The target is the large polyvalent protein associated domain-containing protein from Eubacteriales, possibly just one domain of it: MSDIEEILAALTPKWFDRATVYTGSEGEFRYRFRREKETVSAAVYTRLCYEKAEDVEEREFPRDEQGVESLRQWVAERYQSFLSSNKG

The starting binder is a nanobody: QVQLVESGGGLVQAGDSLRLSCAASGLTISNALMGWFRQAPGREREFVASIDGYYGSTYGTDSVKGRFAISRDNAKNTMYLQMNSLKPEDTAVYYCAAFTTDEDGYISRYWGQGTQVTVSS

In silico complex, binder last:
Amino acid sequence: MSDIEEILAALTPKWFDRATVYTGSEGEFRYRFRREKETVSAAVYTRLCYEKAEDVEEREFPRDEQGVESLRQWVAERYQSFLSSNKG
Amino acid sequence: QVQLVESGGGLVQAGDSLRLSCAASGLTISNALMGWFRQAPGREREFVASIDGYYGSTYGTDSVKGRFAISRDNAKNTMYLQMNSLKPEDTAVYYCAAFTTDEDGYISRYWGQGTQVTVSS
């Protein structure tokens, strides 16, 4: 289980209420969560910080149990796609 | 330095109960997302349950549904896993984990050393 898979597995909706922004990385793969009013925005990108990256993919999820499950699945799938693209 | 110390593991029979503890130092669990993971021989480490140290909200996998309960005591800076109706399939090393954020939102993670739970039939 990679670092990102461990964090994703443990997430709860209420954890996003603790801060506005959460950032992390797995090698060159980067992710950012931003708490919105009733949702959380998840962004994935590579190499650069969120503000400078040109490959940002971003999606909003409800801040409830079903939304967090969808967030887990989406970010994990993006990570696997990143790994496949970088196998060379 | 952050330290997580698990205790309460052991050898038990199927159907027995155990309570695991994770004592934290160097971090305050009310500021963390705390979790239990387990690793059986020849398998990858898997998620068991998590608790938000501040709000107390919990999440757990279906495989332990109704049998395991996660809790915490912020005054003792300790997280617990109550394991009931234990099965041989629950045999694993159980790890305590903590996920924290710094002032910029960067996520850090910490692990304990693990405690062995062995359930014989």

The site spans the target's helical residues from Asp3 to Arg18, the strand around Tyr22 and Thr23, and nearby Arg72. All three binder CDRs and part of the framework meet it. Numbering is sequential along each chain and follows no antibody scheme.

Every structure and effect described here is computed, not measured. Each variant is built on the incumbent, the best design so far, and compared with it.

## Variant 1: CDR2

Do S50K and Y55Q together help or hurt predicted binding? They hurt badly.

In the incumbent, binder Ser50 hydrogen-bonds to the backbone of target Ala10, while binder Tyr55 lies against the target's Lys14, Asp17 and Arg18. The variant cannot be placed reliably, so its contacts are unknown. A long, charged lysine may not fit, or the aromatic ring may be missed.

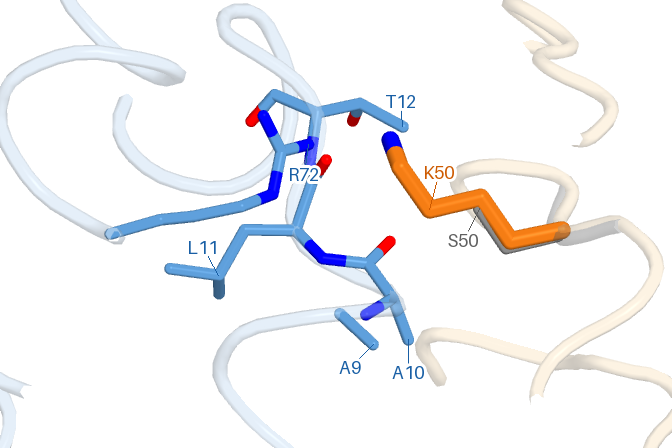
S50K near target Ala10 and Thr12, with the variant laid onto the earlier design's pose, the old side chain gray, the new one orange and target residues blue. These views use one predicted model apiece and draw its polar contacts as dashes; some don't hold up in repeat predictions, and the text doesn't count them.

## Variant 2: CDR1

What happens to predicted binding with N31E? It stays roughly unchanged.

Binder Asn31 hydrogen-bonds to target Arg18 through its backbone, and glutamate does the same. The added negative charge finds no salt bridge, so the side chain seems to matter little.

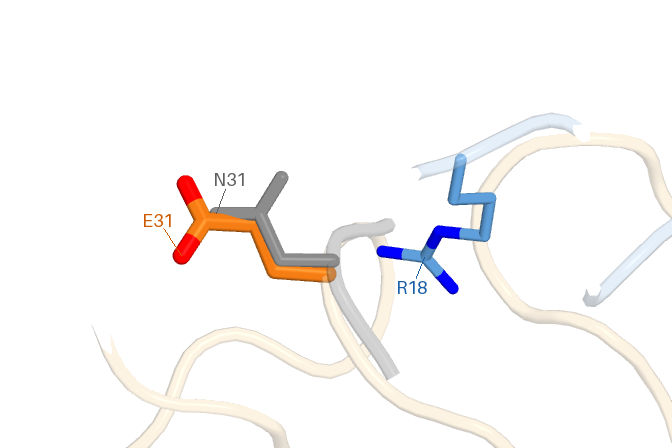
N31E beside target Arg18.

## Variant 3: CDR2

Does Y59S represent an improvement in predicted binding? No, it is neither better nor worse.

Binder Tyr59 rests against target Arg72, whereas the short serine only grazes the target's Leu11 and Thr12. The ring's packing apparently contributes little.

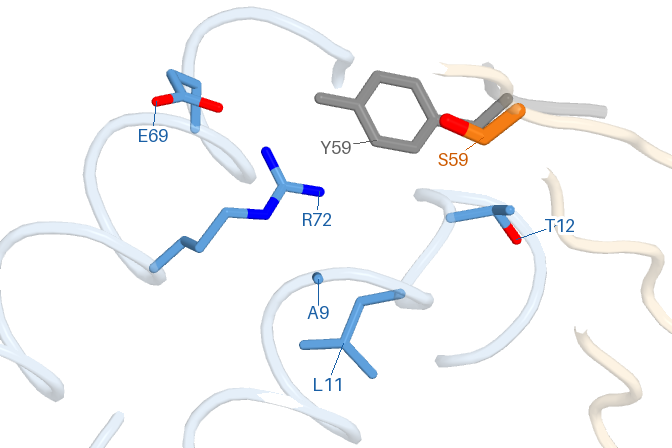
Y59S with target Leu11, Thr12 and Arg72.

## Variant 4: CDR3

Do G105R and I107W give better predicted affinity than the incumbent has? No, poorer affinity.

Binder Gly105 and Ile107 both form backbone hydrogen bonds with target Thr23, as neighboring strands do. The variant loses these bonds. Arg105 hardly reaches Thr23, and Trp107 keeps the target's Ile7 and Trp15 but trades Tyr22 and Thr23 for Leu11 and Tyr31. Added bulk may pry the loop off the strand, though either mutation could be responsible.

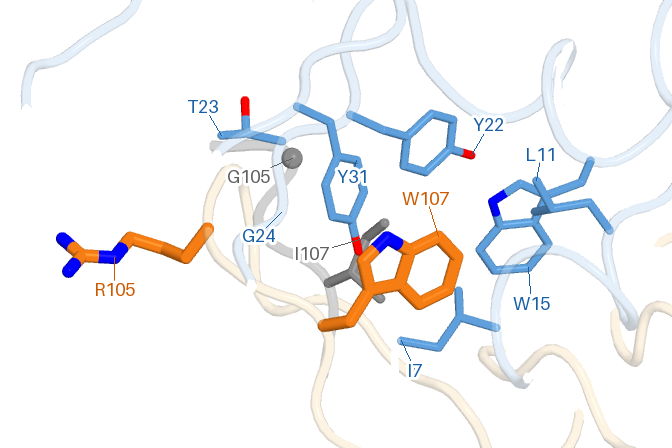
I107W and G105R with target Ile7, Trp15, Tyr22 and Thr23.

## Variant 5: CDR3

Is T101F predicted to damage binding? It isn't; binding holds steady.

Binder Thr101 sits against the target's Trp15 and Tyr22. Phenylalanine keeps both and also reaches Arg18 and Ala19. There is room for a ring, but touching more surface brings no evident benefit.

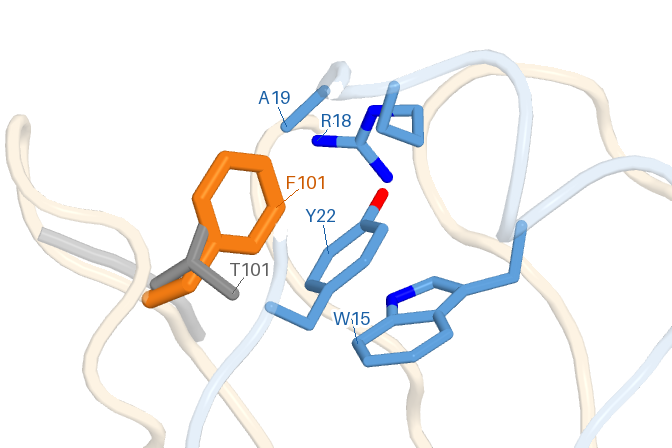
T101F among target Trp15, Arg18, Ala19 and Tyr22.

## Variant 6: CDR2

Does Y59H help or hurt predicted binding? It helps, and this variant becomes the incumbent.

Like tyrosine, binder His59 packs against target Arg72, but it also hydrogen-bonds to that residue and to the backbone of target Ala9. Since serine makes no difference here, the gain probably comes from a compact ring that holds polar atoms within reach of these partners.

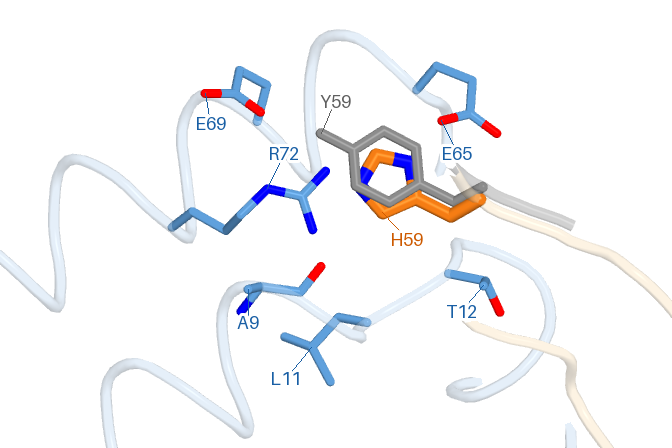
Y59H with target Ala9 and Arg72.

## Variant 7: CDR1

What happens to predicted binding if we go with L33W? It gets much weaker.

Binder Leu33 nestles against the target's Ala10, Leu11 and Trp15. With tryptophan, no trustworthy arrangement of the complex emerges. This hydrophobic patch plausibly has too little room for the large, rigid ring.

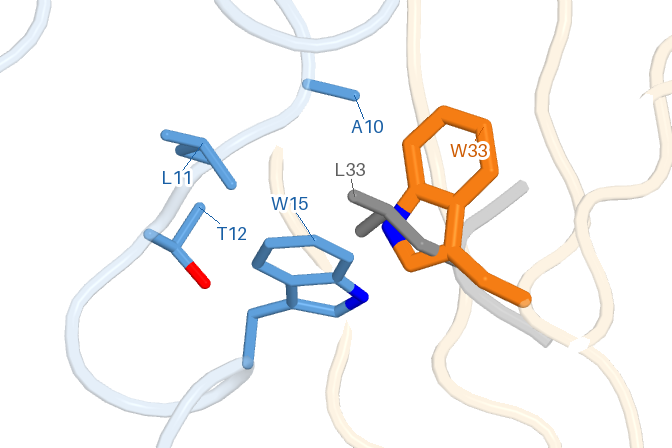
L33W near target Ala10, Leu11 and Trp15.

## Variant 8: CDR3

Is the T101P variant a predicted improvement? Yes, and it takes over as the incumbent.

Proline touches the same target residues as threonine, Trp15 and Tyr22, but the loop around it shifts. Binder Tyr106 moves from target Thr23 to Gly24 and gains a hydrogen bond to Ser25. Binder Ile107 settles against target Tyr22, giving up packing on Trp15 and Thr23. Proline restricts the backbone and may favor a useful loop shape in this design.

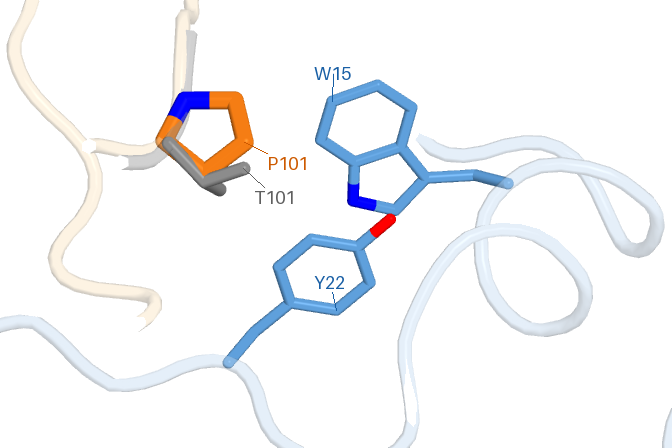
T101P against target Trp15 and Tyr22.

## Variant 9: CDR2

Does S50V give better predicted affinity than the incumbent has? No, far poorer affinity.

Valine still touches target Ala10 but lacks the hydroxyl that binder Ser50 uses to bond to its backbone. Binder Phe47 also loses contact with Ala10, and binder His59 loses its bond to target Ala9. A branched, nonpolar group seems to unsettle this whole close-fitting patch.

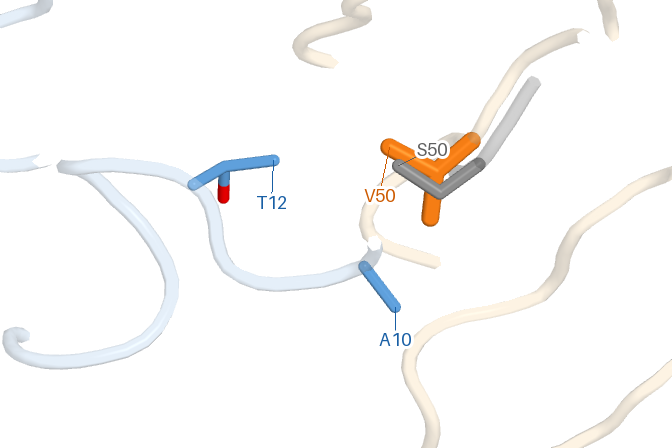
S50V beside target Ala10 and Thr12.

## Variant 10: CDR2 and CDR3

Are Y54W and G105D expected to damage binding? They are; binding suffers.

Binder Trp54 leans on target Arg18 as the tyrosine does, and binder Asp105 keeps glycine's backbone bond to target Thr23. The contacts do not explain the decline, and neither mutation can be singled out.

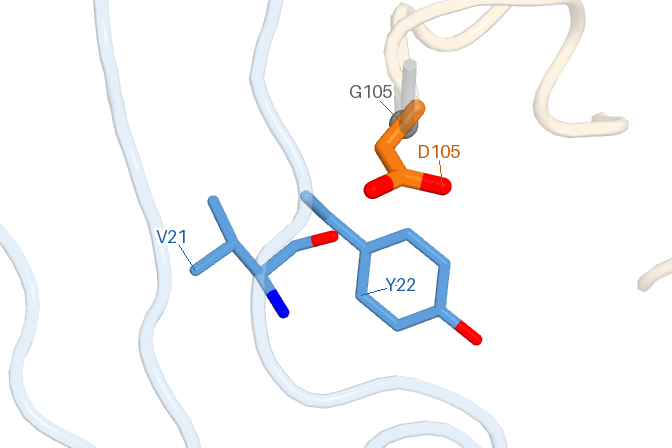
G105D near target Val21 and Tyr22.

## Variant 11: CDR2

Does S50T help or hurt predicted binding? It hurts.

Threonine preserves binder Ser50's packing and hydrogen bond at target Ala10, yet binder His59 again loses its bond to target Ala9. The drop is smaller than with valine, suggesting that the hydroxyl is valuable but even an extra methyl group crowds the site.

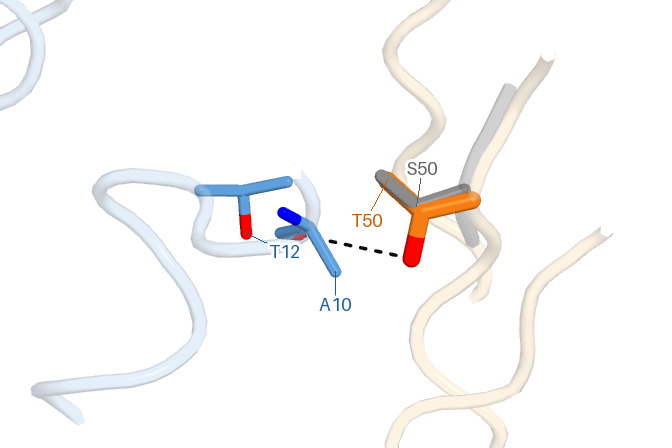
S50T beside target Ala10 and Thr12.

## Variant 12: CDR3

What happens to predicted binding with T100D and R109N? It improves, and both mutations pass into the new incumbent.

Binder position 100 has no lasting target contact before or after. Binder Arg109, by now, forms salt bridges with the target's Asp3 and Glu26, bonds to the Ser25 backbone and touches Ile7. Asn109 gives these up, staying against Asp3 while hydrogen-bonding to its backbone and to target Glu6. Binder Tyr106 regains target Thr23, and binder Glu44 loses a bond to target Met1.

A short amide may suit the start of the helix better than a long, flexible arginine. However, Asp100 could also act indirectly, so the credit belongs to the pair.

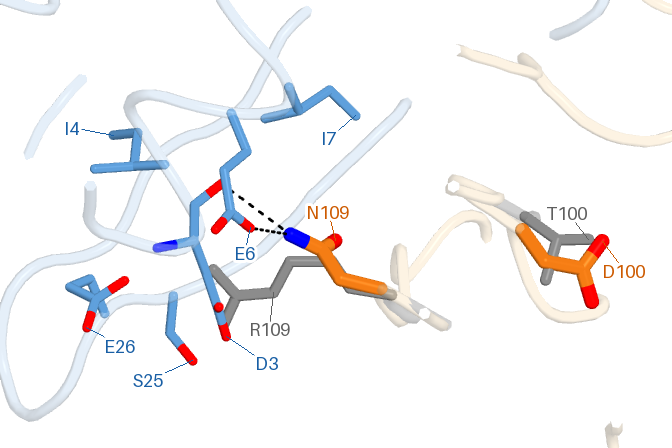
R109N and T100D with target Asp3, Glu6, Ser25 and Glu26.

## Variant 13: CDR1 and CDR3

Do N31Q and I107S represent an improvement in predicted binding? No, a large regression.

Binder Gln31 keeps the backbone bond to target Arg18. Binder Ser107, however, loses isoleucine's packing on the target's Ile7 and Tyr22 and its backbone bond to Thr23. Binder Tyr106 and Asn109 lose their hydrogen bonds to the target too. Removal of a hydrophobic anchor is the likelier cause, although neither mutation is tested alone.

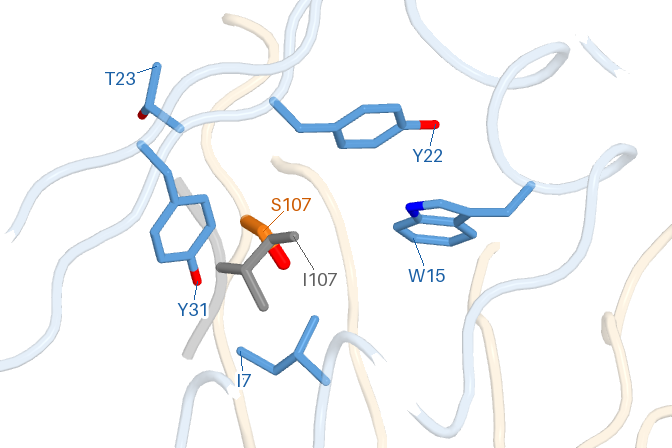
I107S with target Ile7, Tyr22 and Thr23.

## Variant 14: CDR3

Does the reversion P101T give better predicted affinity than the incumbent has? No, about equal affinity, so proline stays.

Binder Thr101 keeps proline's contact with target Tyr22 but not with Trp15, which binder Ile107 now covers. The backbone of binder Ala32 also gains a bond to target Arg18. Proline's earlier advantage seems to depend on its surroundings, which now include Asp100 and Asn109.

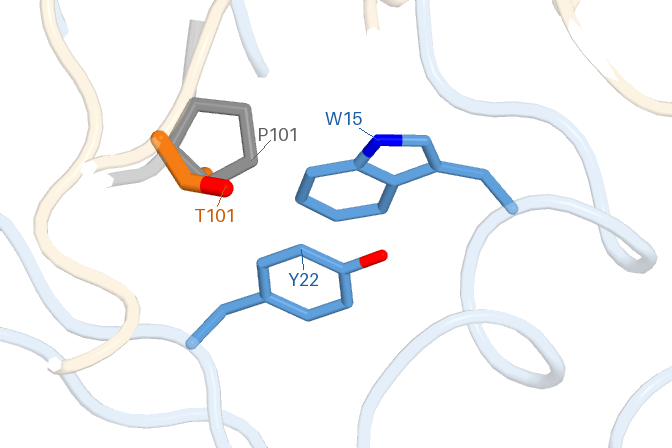
P101T near target Trp15 and Tyr22.

## Variant 15: CDR2

Are S50K and S57D predicted to damage binding? They are, severely.

Binder Ser57 touches target Lys14, so aspartate could in principle pair with it, while lysine removes binder Ser50's hydroxyl beside target Ala10. The variant has no dependable placement in which to check either effect. Its mutations are not separated, but the valine and threonine results cast suspicion on Lys50.

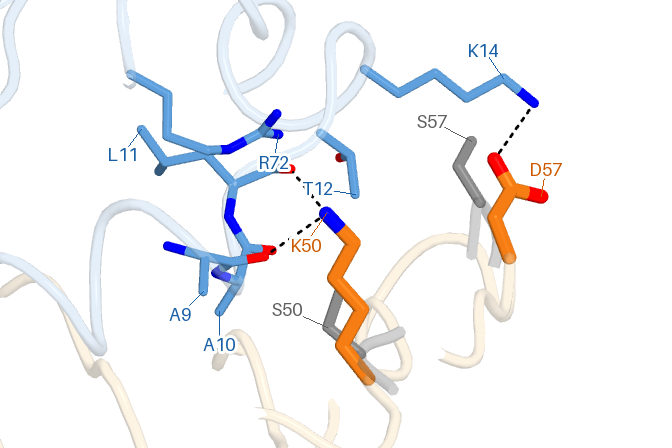
S50K and S57D near target Ala10 and Lys14.

## Variant 16: CDR3

Does I107L help or hurt predicted binding? Neither, and the incumbent stands.

Binder Leu107 reproduces isoleucine's packing on the target's Ile7 and Tyr22 and its backbone bond to Thr23. Small rearrangements occur elsewhere, including in how CDR1 bonds to target Arg18. A medium-sized aliphatic side chain appears to be enough, with either branching pattern.

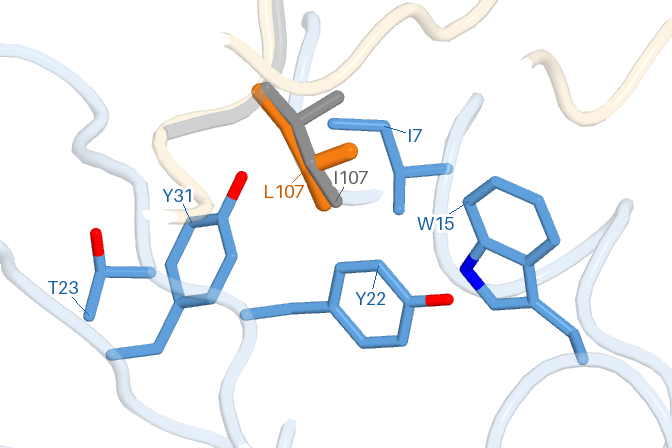
I107L with target Ile7, Tyr22 and Thr23.

## What this target wants

The best design carries Y59H, T100D, T101P and R109N: QVQLVESGGGLVQAGDSLRLSCAASGLTISNALMGWFRQAPGREREFVASIDGYYGSTHGTDSVKGRFAISRDNAKNTMYLQMNSLKPEDTAVYYCAAFDPDEDGYISNYWGQGTQVTVSS

Its interface is confidently modelled, and it is predicted to bind far better than the starting nanobody.

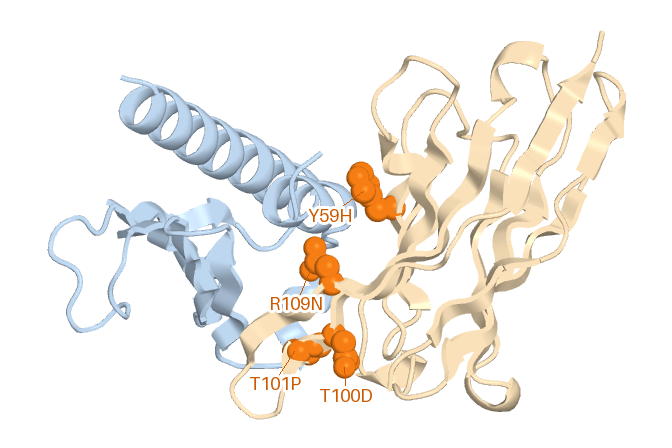
The whole final complex, with the target pale blue, the binder pale orange and side chains that differ from the start as orange spheres.

Around the target's Ala9 and Ala10, the predictions favor a close fit with hydrogen bonds to the backbone. That means a small hydroxyl side chain, serine, at binder position 50 and histidine at 59. Binder Leu33 covers the adjoining hydrophobic patch. Binder Phe37, Phe47, Phe99 and Trp111 also line the helix, though their importance is untested.

Along the target strand, the predictions favor keeping the backbone bonds from binder positions 105 and 107 to Thr23, with glycine at 105 and isoleucine or leucine at 107. Near the target's Asp3 and Glu6, they favor binder Asn109 together with Asp100. Binder position 101 is more forgiving, with proline helpful in one setting, and position 31 accepts glutamate.

The predictions argue against enlarging binder Ser50 or putting tryptophan at 33. They also counsel caution with very large or small polar residues at 107, and with replacing Gly105, although those mutations appear only in pairs.